# A nanobody against a KR domain-containing protein from Bacteroidota

A lysine projected from a helix at one end of this site, and in the starting model the nanobody met its positive charge with acidic side chains. The target was a KR domain-containing protein from Bacteroidota, and the binder was a 114-residue nanobody (VHH). All structures and binding effects described here were computed with a model rather than measured.

Target sequence: MILSKKEQQRLKQAYGDWALITGASSGIGLALSELIASCNINVILCSRSEDKLHTQASRLKKTYAIDVKVIALDLSEAESIDLLIQQTQGLTISLFVASAGFGTSGNFLQSSIHEEVNMLRLNCEAVLRLTHYFMQHMVYRKKGGIILLSSIVAFQGVPYAAHYAATKAYVQSLAEGTQQEIKGMGVDVLAAIPGPVESGFGQRANMQMGTALNPEEVAKSILKAIGKSKSVLPGLLSKVLVNSLRTAPRFLRVKIMETIMKEFTKHQMG

Starting nanobody: QVQLVESGGGLVQVGGSLRLSCVVSGSNFSSDEVGWYRQAPGKRREMVADINYLGVTDYAGSVKGRFTISRDNAKKTSYLQMNNVKPEDTGVYYCRLEDMINYWGQGTQVTVSS

A model of the two together, with the target as the first chain:
């Protein structure tokens, strides 16, 4: 699972020197760190899991001729956001990947407010503050890219994942608005729209529409899209679902999402 | 539907061993991060161990060197091998699956007795 040499060169030229990847120890962020490193772009790996970050850093240094910096911080804490900015000073960061985040599901009335606030801080506040900081520096240099992790749930209310969906709507709207404001200033902003049900929903749809994408396939789609598009929906299933839902009234989209999410969260709500 | 079913909990003597299992259904397990968390009476749920889709592990300091997390993607199962257990390991152990959204099992009780 690698990018073509043409794509690697394009990414290096557009976003070279350093890339900062939050959420780099798992999921899409981990996959993105591998593919970005394969483009001979130096990487800063950020997550709260220091051991996983060092393991990935060792792998990348062994495999690619790049520099790797590990920054272990919990970005749900406001002080950690300031520390991340401080620890990246002196490096020219031309690619910022905001992939740190998590989702809650189940009955909203039974949720832990503490966990919900942590999700808001990680999915929204950290994204806002880091995007604001790095976008200013990239616009000044007229060079850079920002990848924001949205979700297919960002486009309507989602019963049984209502707050998670709200945080992704925040990210989606921020991406769309800032993309337009900085148009022509040499900085690319991409909203990546993976589906939160791709593994579970993809298993059901697999017999008819093909396999759901793994994190490496999602990461490849994202990197192929940055600099070419304002958004990307990795995988055929996500494209069909989101585009179909956008043609429906919002109240119907909410009802459809209720049906899907009720089934996926049934076990944990009982 | 995503379901996580923990098993293997029970009573174990101090210094003993116990192996917990978490069987996952309704997801593509191989692409997900899997973790084990525990909750002692009157305390918040805390991370014990997790393992990403590349098989890289992380442990809480209190269990490092004593517990081992593993995964079997063919069986959609995660294991937590608990060795040299201590009284402070007593609690309800929960399996967590992260597929962008966190999914939790119902938990299995582990009680360490002297």
């Amino acid at each position: 699972m690698i990018l073509s040499k043409k794509e690697q060169q394009r990414l290096k030229q557009a976003y070279g020197d350093w890339a900062l990847i939050t959420g780099a120890s798992s999921g899409i962020g981990l996959a993105l760190s591998e593919l970005i490193a394969s483009c001979n772009i130096n990487v800063i790996l950020c997550s709260r899991s220091e051991d996983k970050l060092h393991t990935q850093a060792s792998r990348l240094k062994k495999t690619y001729a790049i520099d790797v910096k590990v920054i272990a911080l919990d970005l749900s804490e406001a002080e950690s956001i300031d520390l991340l900015i401080q620890q990246t000073q002196g490096l020219t960061i031309s690619l910022f990947v905001a992939s740190a985040g998590f989702g809650t599901s189940g009955n909203f009335l039974q949720s832990s407010i503490h966990e919900e606030v942590n999700m808001l801080r990680l999915n929204c506040e950290a994204v806002l503050r880091l995007t604001h900081y790095f976008m200013q520096h990239m616009v000044y240099r007229k060079k850079g890219g920002i990848i924001l992790l949205s979700s297919i749930v960002a486009f309507q209310g989602v019963p049984y994942a209502a707050h998670y969906a709200a945080t992704k709507a925040y990210v989606q709207s921020l991406a769309e608005g800032t993309q337009q404001e900085i148009k022509g200033m040499g900085v690319d902003v991409l909203a990546a729209i993976p589906g939160p049900v791709e593994s579970g929903f993809g298993q059901r749809a697999n017999m008819q529409m093909g396999t759901a994408l793994n994190p490496e396939e999602v990461a490849k789609s994202i990197l192929k899209a940055i600099g070419k598009s304002k958004s990307v929906l990795p995988g055929l299933l996500s494209k069909v679902l989101v585009n179909s839902l956008r043609t429906a009234p919002r109240f119907l989209r909410v009802k459809i999402m209720e049906t899907i999410m009720k089934e996926f969260t049934k076990h944990q709500m009982g | 539907q995503v379901q996580l079913v923990e098993s293997g909990g029970g009573l174990v003597q101090v210094g003993g061993s116990l192996r917990l299992s978490c069987v996952v259904s309704g997801s593509n397990f191989s692409s997900d991060e899997v973790g084990w968390y525990r909750q002692a009476p009157g305390k918040r749920r805390e991370m014990v161990a997790d393992i990403n889709y590349l098989g890289v592990t992380d442990y809480a300091g209190s269990v490092k060197g004593r517990f081992t997390i593993s995964r079997d993607n063919a069986k959609k199962t995660s294991y937590l091998q608990m060795n040299n257990v201590k009284p402070e390991d007593t609690g309800v152990y929960y399996c967590r699956l992260e597929d962008m959204i966190n999914y939790w099992g119902q938990g299995t009780q582990v009680t360490v007795s002297s």

Residues are numbered sequentially along each chain, not by an antibody scheme. The lysine was the target's Lys52, which formed salt bridges with the binder's Glu33 and Asp50. Nearby, Tyr53 of the binder's CDR2 lay against the target's Gly27, Leu30 and Pro215. CDR3 paired its backbone with that of the target's Gly103, while framework residues reached the target's His114 and His267. Each candidate was made from the best design so far, called the parent, and compared with it.

## S27H and I101L

When S27H and I101L were introduced together, the predicted verdict for binding was severe impairment. In the parent, Ser27 of CDR1 made a backbone hydrogen bond to the target's Gln203, and Ile101 of CDR3 rested against the target's Gly103, Ser105 and Tyr164. The candidate could not be placed on the target with confidence, so its contacts were unknown. Either the larger histidine or the differently branched leucine might have been responsible, and both were discarded.

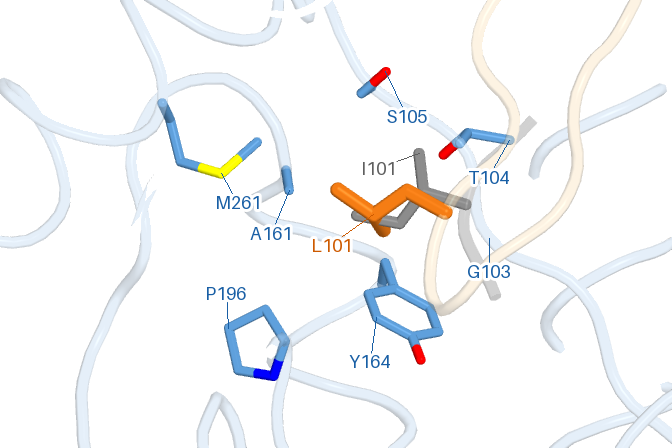
The I101L change near the target's Gly103, Ser105 and Tyr164, with the old side chain in gray, the new one in orange and target residues in blue. Each close-up shows one of several predicted models, with close polar atoms joined by dashes; the text counts only contacts that most of the models share.

## N102R

The N102R variant, set against the parent, was predicted to be a stronger binder. Asn102 of CDR3 had contributed a main-chain hydrogen bond with the target's Gly103. Arginine kept that bond, packed against the target's Phe102 and formed a salt bridge with its Glu115. The long, positively charged side chain also came close to the target's Arg48, but the new contacts apparently outweighed any repulsion. This candidate became the parent.

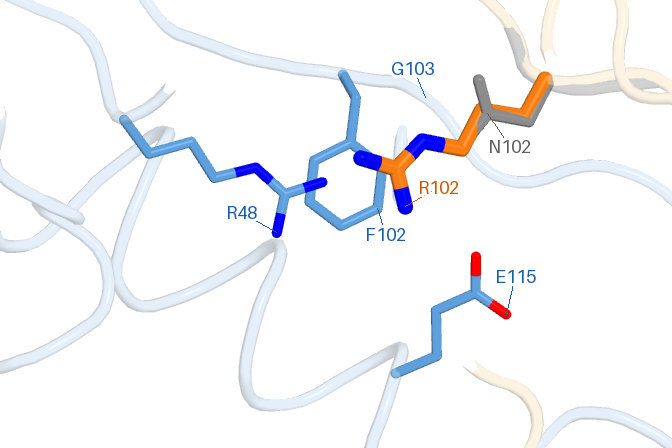
The N102R change among the target's Arg48, Phe102, Gly103 and Glu115.

## D58E

Judged against the parent, D58E conferred essentially no change in predicted binding. Asp58 of CDR2 had hydrogen-bonded to the target's Ser49 and lay against Lys52, close to the like charge of Asp51. Glutamate, longer by one methylene, still touched Ser49 but bonded instead to the backbone of the target's Asp51 and Lys52. The like charges remained close, and the binder's Asn28 lost a backbone hydrogen bond to the target's Gln203. The exchange seemed roughly even, and the parent was retained.

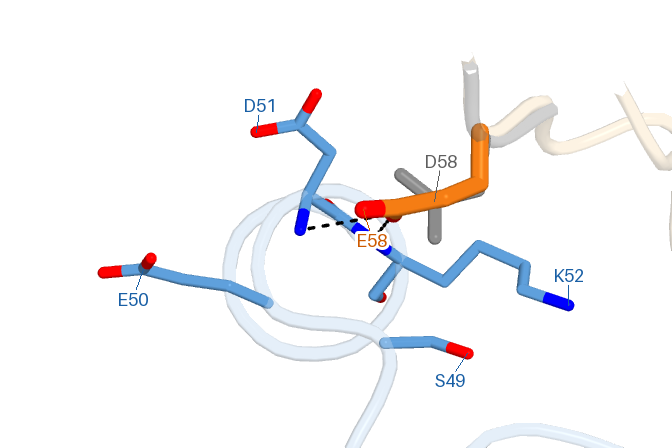
The D58E change beside target residues Ser49 to Lys52.

## T57D

Incorporating T57D was not expected to alter affinity appreciably. Thr57 of CDR2 only grazed the target's Asp51 and Lys52, and aspartate only grazed Lys52. No salt bridge formed, probably because the side chain was too far from the lysine. The change was not kept.

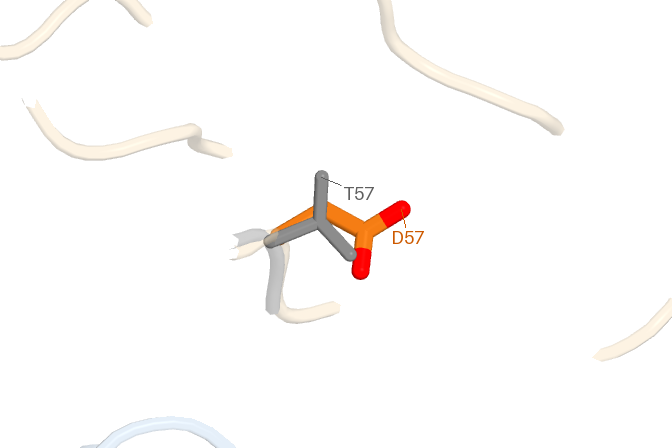
The T57D change, with no target residue close enough to be drawn.

## I101Q

Introduced into the parent, I101Q produced a large loss in predicted binding. Isoleucine at this CDR3 position packed against the target's Gly103 and Tyr164, whereas glutamine retained only Tyr164. The bond from the binder's Asn28 to the target's Gln203 also disappeared, although that had happened without penalty in D58E.

A flexible polar amide was probably a poor substitute for a compact hydrocarbon on this surface. Shape may have mattered too, since the earlier candidate carrying leucine also fared badly, albeit alongside another change. Ile101 stayed.

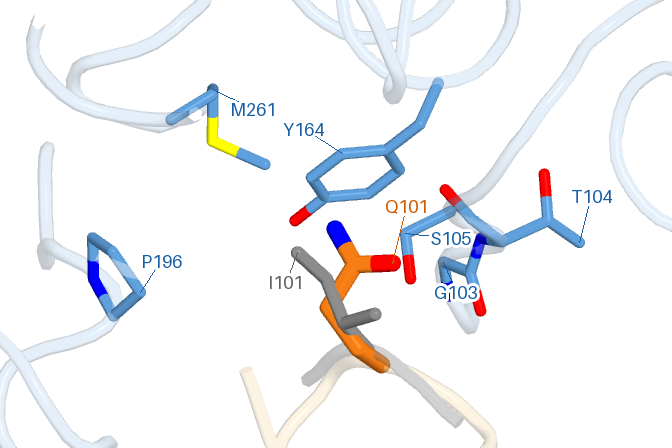
The I101Q change near the target's Gly103, Ser105, Tyr164 and Pro196.

## G26H

The next change, G26H, made little difference to modelled binding. Glycine and histidine alike barely reached the target's Ser199 and Gly200 from this CDR1 position. Elsewhere, the binder's Arg102 gained a backbone hydrogen bond to the target's Ser105, while Asn28 lost its bond to Gln203. The ring appeared to find room but no useful partner, and the parent was unchanged.

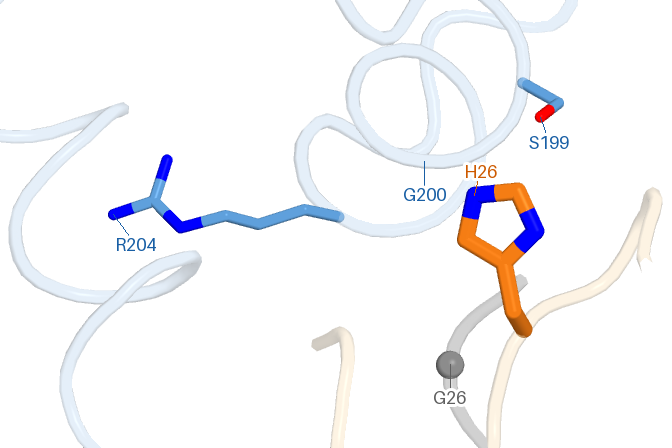
The G26H change near the target's Ser199, Gly200 and Arg204.

## V56A

When V56A was introduced, the computed verdict for binding was improvement. Valine in CDR2 had packed against the target's Lys52 and Thr55, and the smaller alanine maintained the same contacts. Meanwhile, the binder's Asn52 gained contact with the target's Leu30. Removing two methyl groups may have let the loop settle more snugly against the target. The candidate became the new parent, now carrying N102R and V56A.

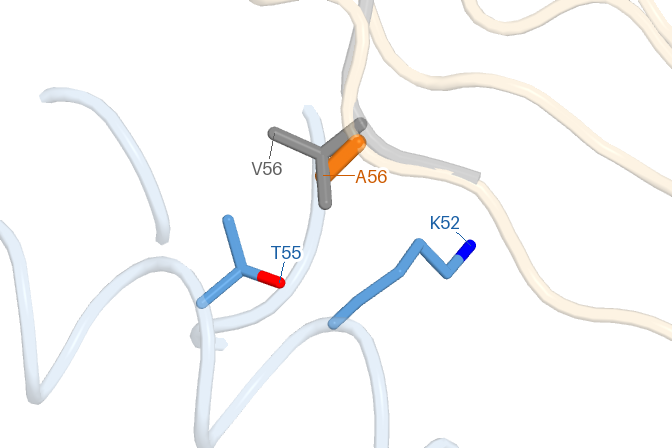
The V56A change beside the target's Lys52 and Thr55.

## M100E

The M100E variant, set against the parent, was an equivalent binder in the prediction. Met100 of CDR3 made a main-chain hydrogen bond with the target's Gly103 and packed on Pro194. Glutamate preserved the bond, which needs no particular side chain, and traded the proline contact for a hydrogen bond to the target's Tyr164. The polar gain may have offset the nonpolar loss. Methionine was retained.

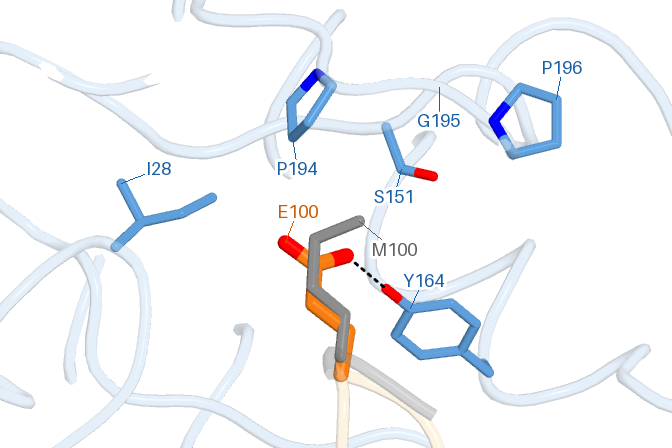
The M100E change near the target's Ser151, Tyr164 and Pro194.

## D50T and Y53F

Judged against the parent, D50T with Y53F conferred greatly diminished predicted binding. Both positions lay in CDR2. Asp50 had formed a salt bridge with the target's Lys52. Tyr53 had packed against the target's Gly27, Leu30, Pro215 and Glu216 and hydrogen-bonded to the backbone of Ala31.

The model found no reliable arrangement for this complex. Threonine lacks the charge needed for the salt bridge, and phenylalanine lacks the hydroxyl of tyrosine, so either loss could have mattered. Neither change was tested alone, and neither was carried forward.

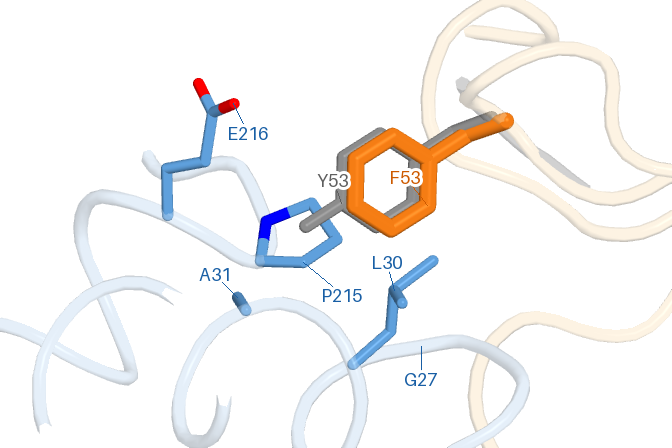
The Y53F change among the target's Gly27, Leu30, Ala31, Pro215 and Glu216.

## E33W

Incorporating E33W was predicted to reduce affinity sharply. Glu33 of CDR1 had been the other salt-bridge partner of the target's Lys52. With tryptophan there, the binding mode became too uncertain to interpret. The change removed a negative charge and inserted a bulky indole, so lost attraction, crowding or both could have been the cause. Glu33 was kept.

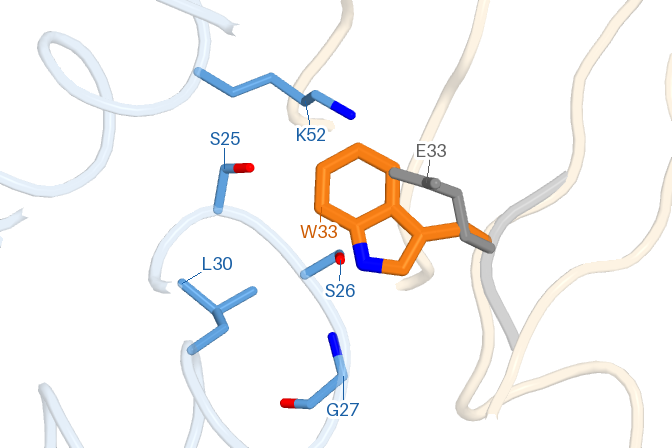
The E33W change, laid onto the earlier design's pose, near the target's Ser25, Ser26, Leu30 and Lys52.

## D58Y

Introduced into the parent, D58Y produced a steep loss in computed binding. Asp58 had hydrogen-bonded to the target's Ser49 and rested on Lys52, while the tyrosine variant yielded no trustworthy complex. Removing a charge next to the target's Asp51 might have seemed helpful. However, glutamate had been tolerated here and tyrosine was not, which suggested that the position needed a carboxylate or lacked room for a ring. The change was dropped.

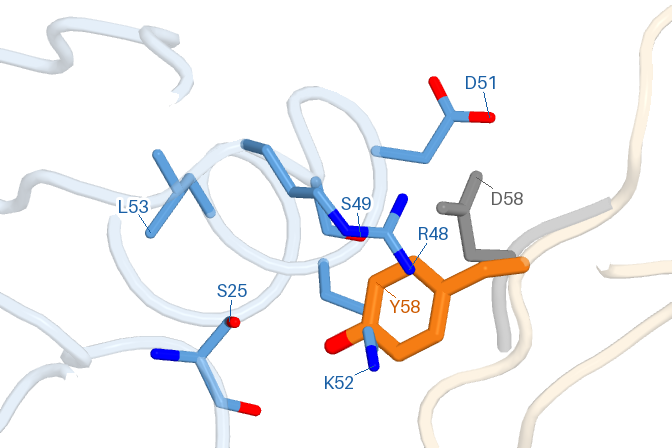
The D58Y change, laid onto the earlier design's pose, near the target's Arg48, Ser49, Asp51 and Lys52.

## Y103E

The next change, Y103E, hurt predicted binding. Tyr103, at the end of CDR3, only brushed the target's Ser199, Phe264 and Gln268. Glutamate packed against Phe264, and the binder's distant Asn52 lost contact with the target's Ser26. A carboxylate beside a nonpolar ring, with no charged partner, may have been unfavorable, but the contacts did not clearly explain the result. Tyrosine remained.

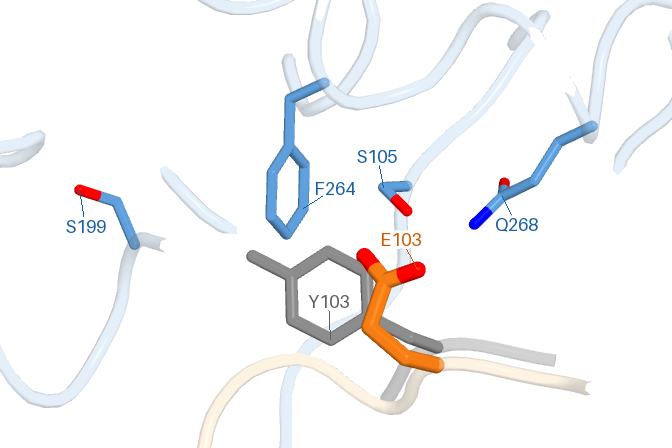
The Y103E change near the target's Ser105, Ser199, Phe264 and Gln268.

## D58E and D99F

When D58E and D99F were introduced together, the predicted verdict for binding was improvement. Glu58 behaved as before, exchanging the hydrogen bond to the target's Ser49 for bonds to the backbone of Asp51 and Lys52. In CDR3, Asp99 had hydrogen-bonded to the backbone of the target's Ser199, whereas phenylalanine packed against Glu198.

Replacing an acid near that glutamate with a neutral ring may have eased repulsion and added contact surface. D58E alone had been neutral, but in an earlier parent, and D99F was never tested alone, so the gain could be assigned only to the pair. Both changes entered the new parent.

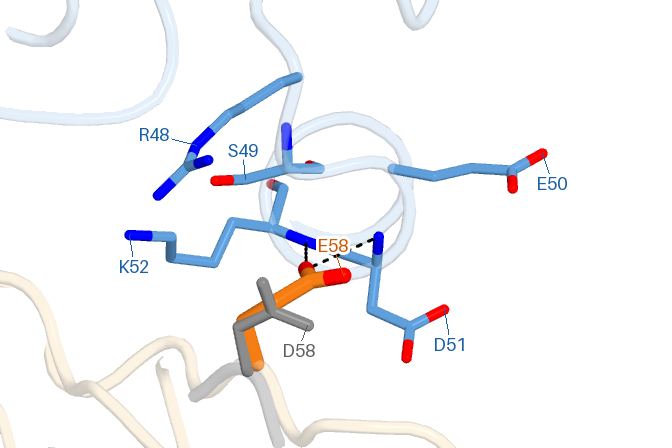
The D58E change beside target residues Arg48 to Lys52.

## N28I

The N28I variant, set against the parent, was modelled as an equivalent binder. Asn28 of CDR1 had packed on the target's Gln203 and made a backbone hydrogen bond to it. Isoleucine made only glancing contact with the target's Glu198, Gln203, Ala212 and Leu213, while the binder's framework Leu4 gained a backbone hydrogen bond to the target's His267. As in D58E and G26H, the Gln203 bond seemed dispensable. The parent was retained.

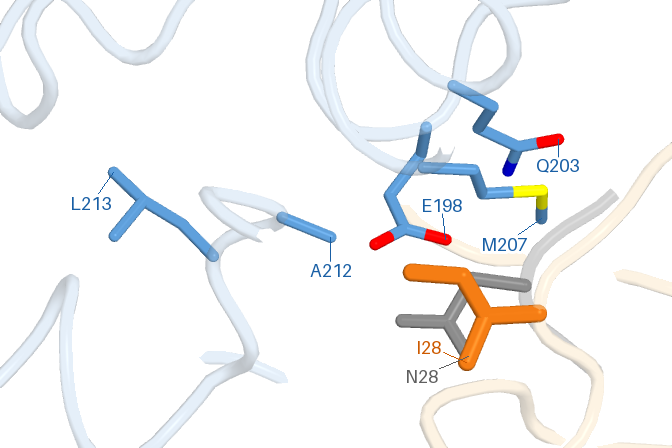
The N28I change near the target's Glu198, Gln203, Ala212 and Leu213.

## The resulting design

The best design carried V56A, D58E, D99F and N102R. It was predicted to bind far better than the starting nanobody, and its interface was modelled with confidence.

Final nanobody: QVQLVESGGGLVQVGGSLRLSCVVSGSNFSSDEVGWYRQAPGKRREMVADINYLGATEYAGSVKGRFTISRDNAKKTSYLQMNNVKPEDTGVYYCRLEFMIRYWGQGTQVTVSS

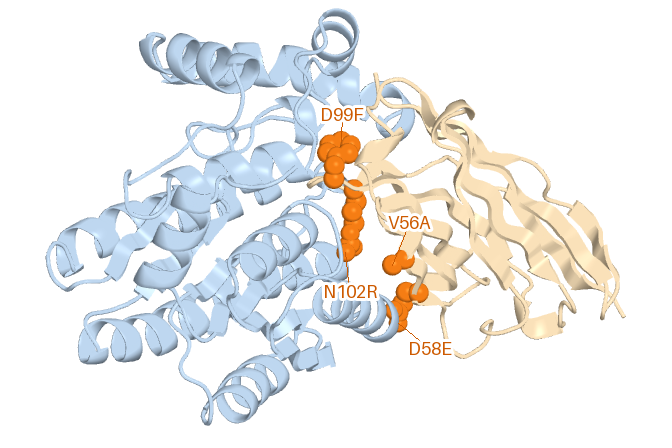
The whole final complex, with the target in pale blue, the binder in pale orange and the side chains that differ from the start as orange spheres.

## What the target wanted from a binder

Around the target's Lys52, the predictions favored glutamate at binder position 33, either acid at 58 and a small alanine at 56. They also supported keeping Asp50 and Tyr53, although these were changed only together and the Asp50 salt bridge was absent from the final model.

Along the target's Gly103, they favored main-chain pairing from binder positions 100 and 102, a compact hydrophobic isoleucine at 101, and an arginine at 102 long enough to reach the target's Glu115. Phenylalanine at 99 was favored in combination with Glu58. Binder positions 26, 28, 57 and 100 tolerated the replacements tried, without benefit.

The changes to avoid, according to the predictions, were bulky aromatic residues at 33 or 58, glutamine at 101, glutamate at 103, and the pairs S27H with I101L and D50T with Y53F.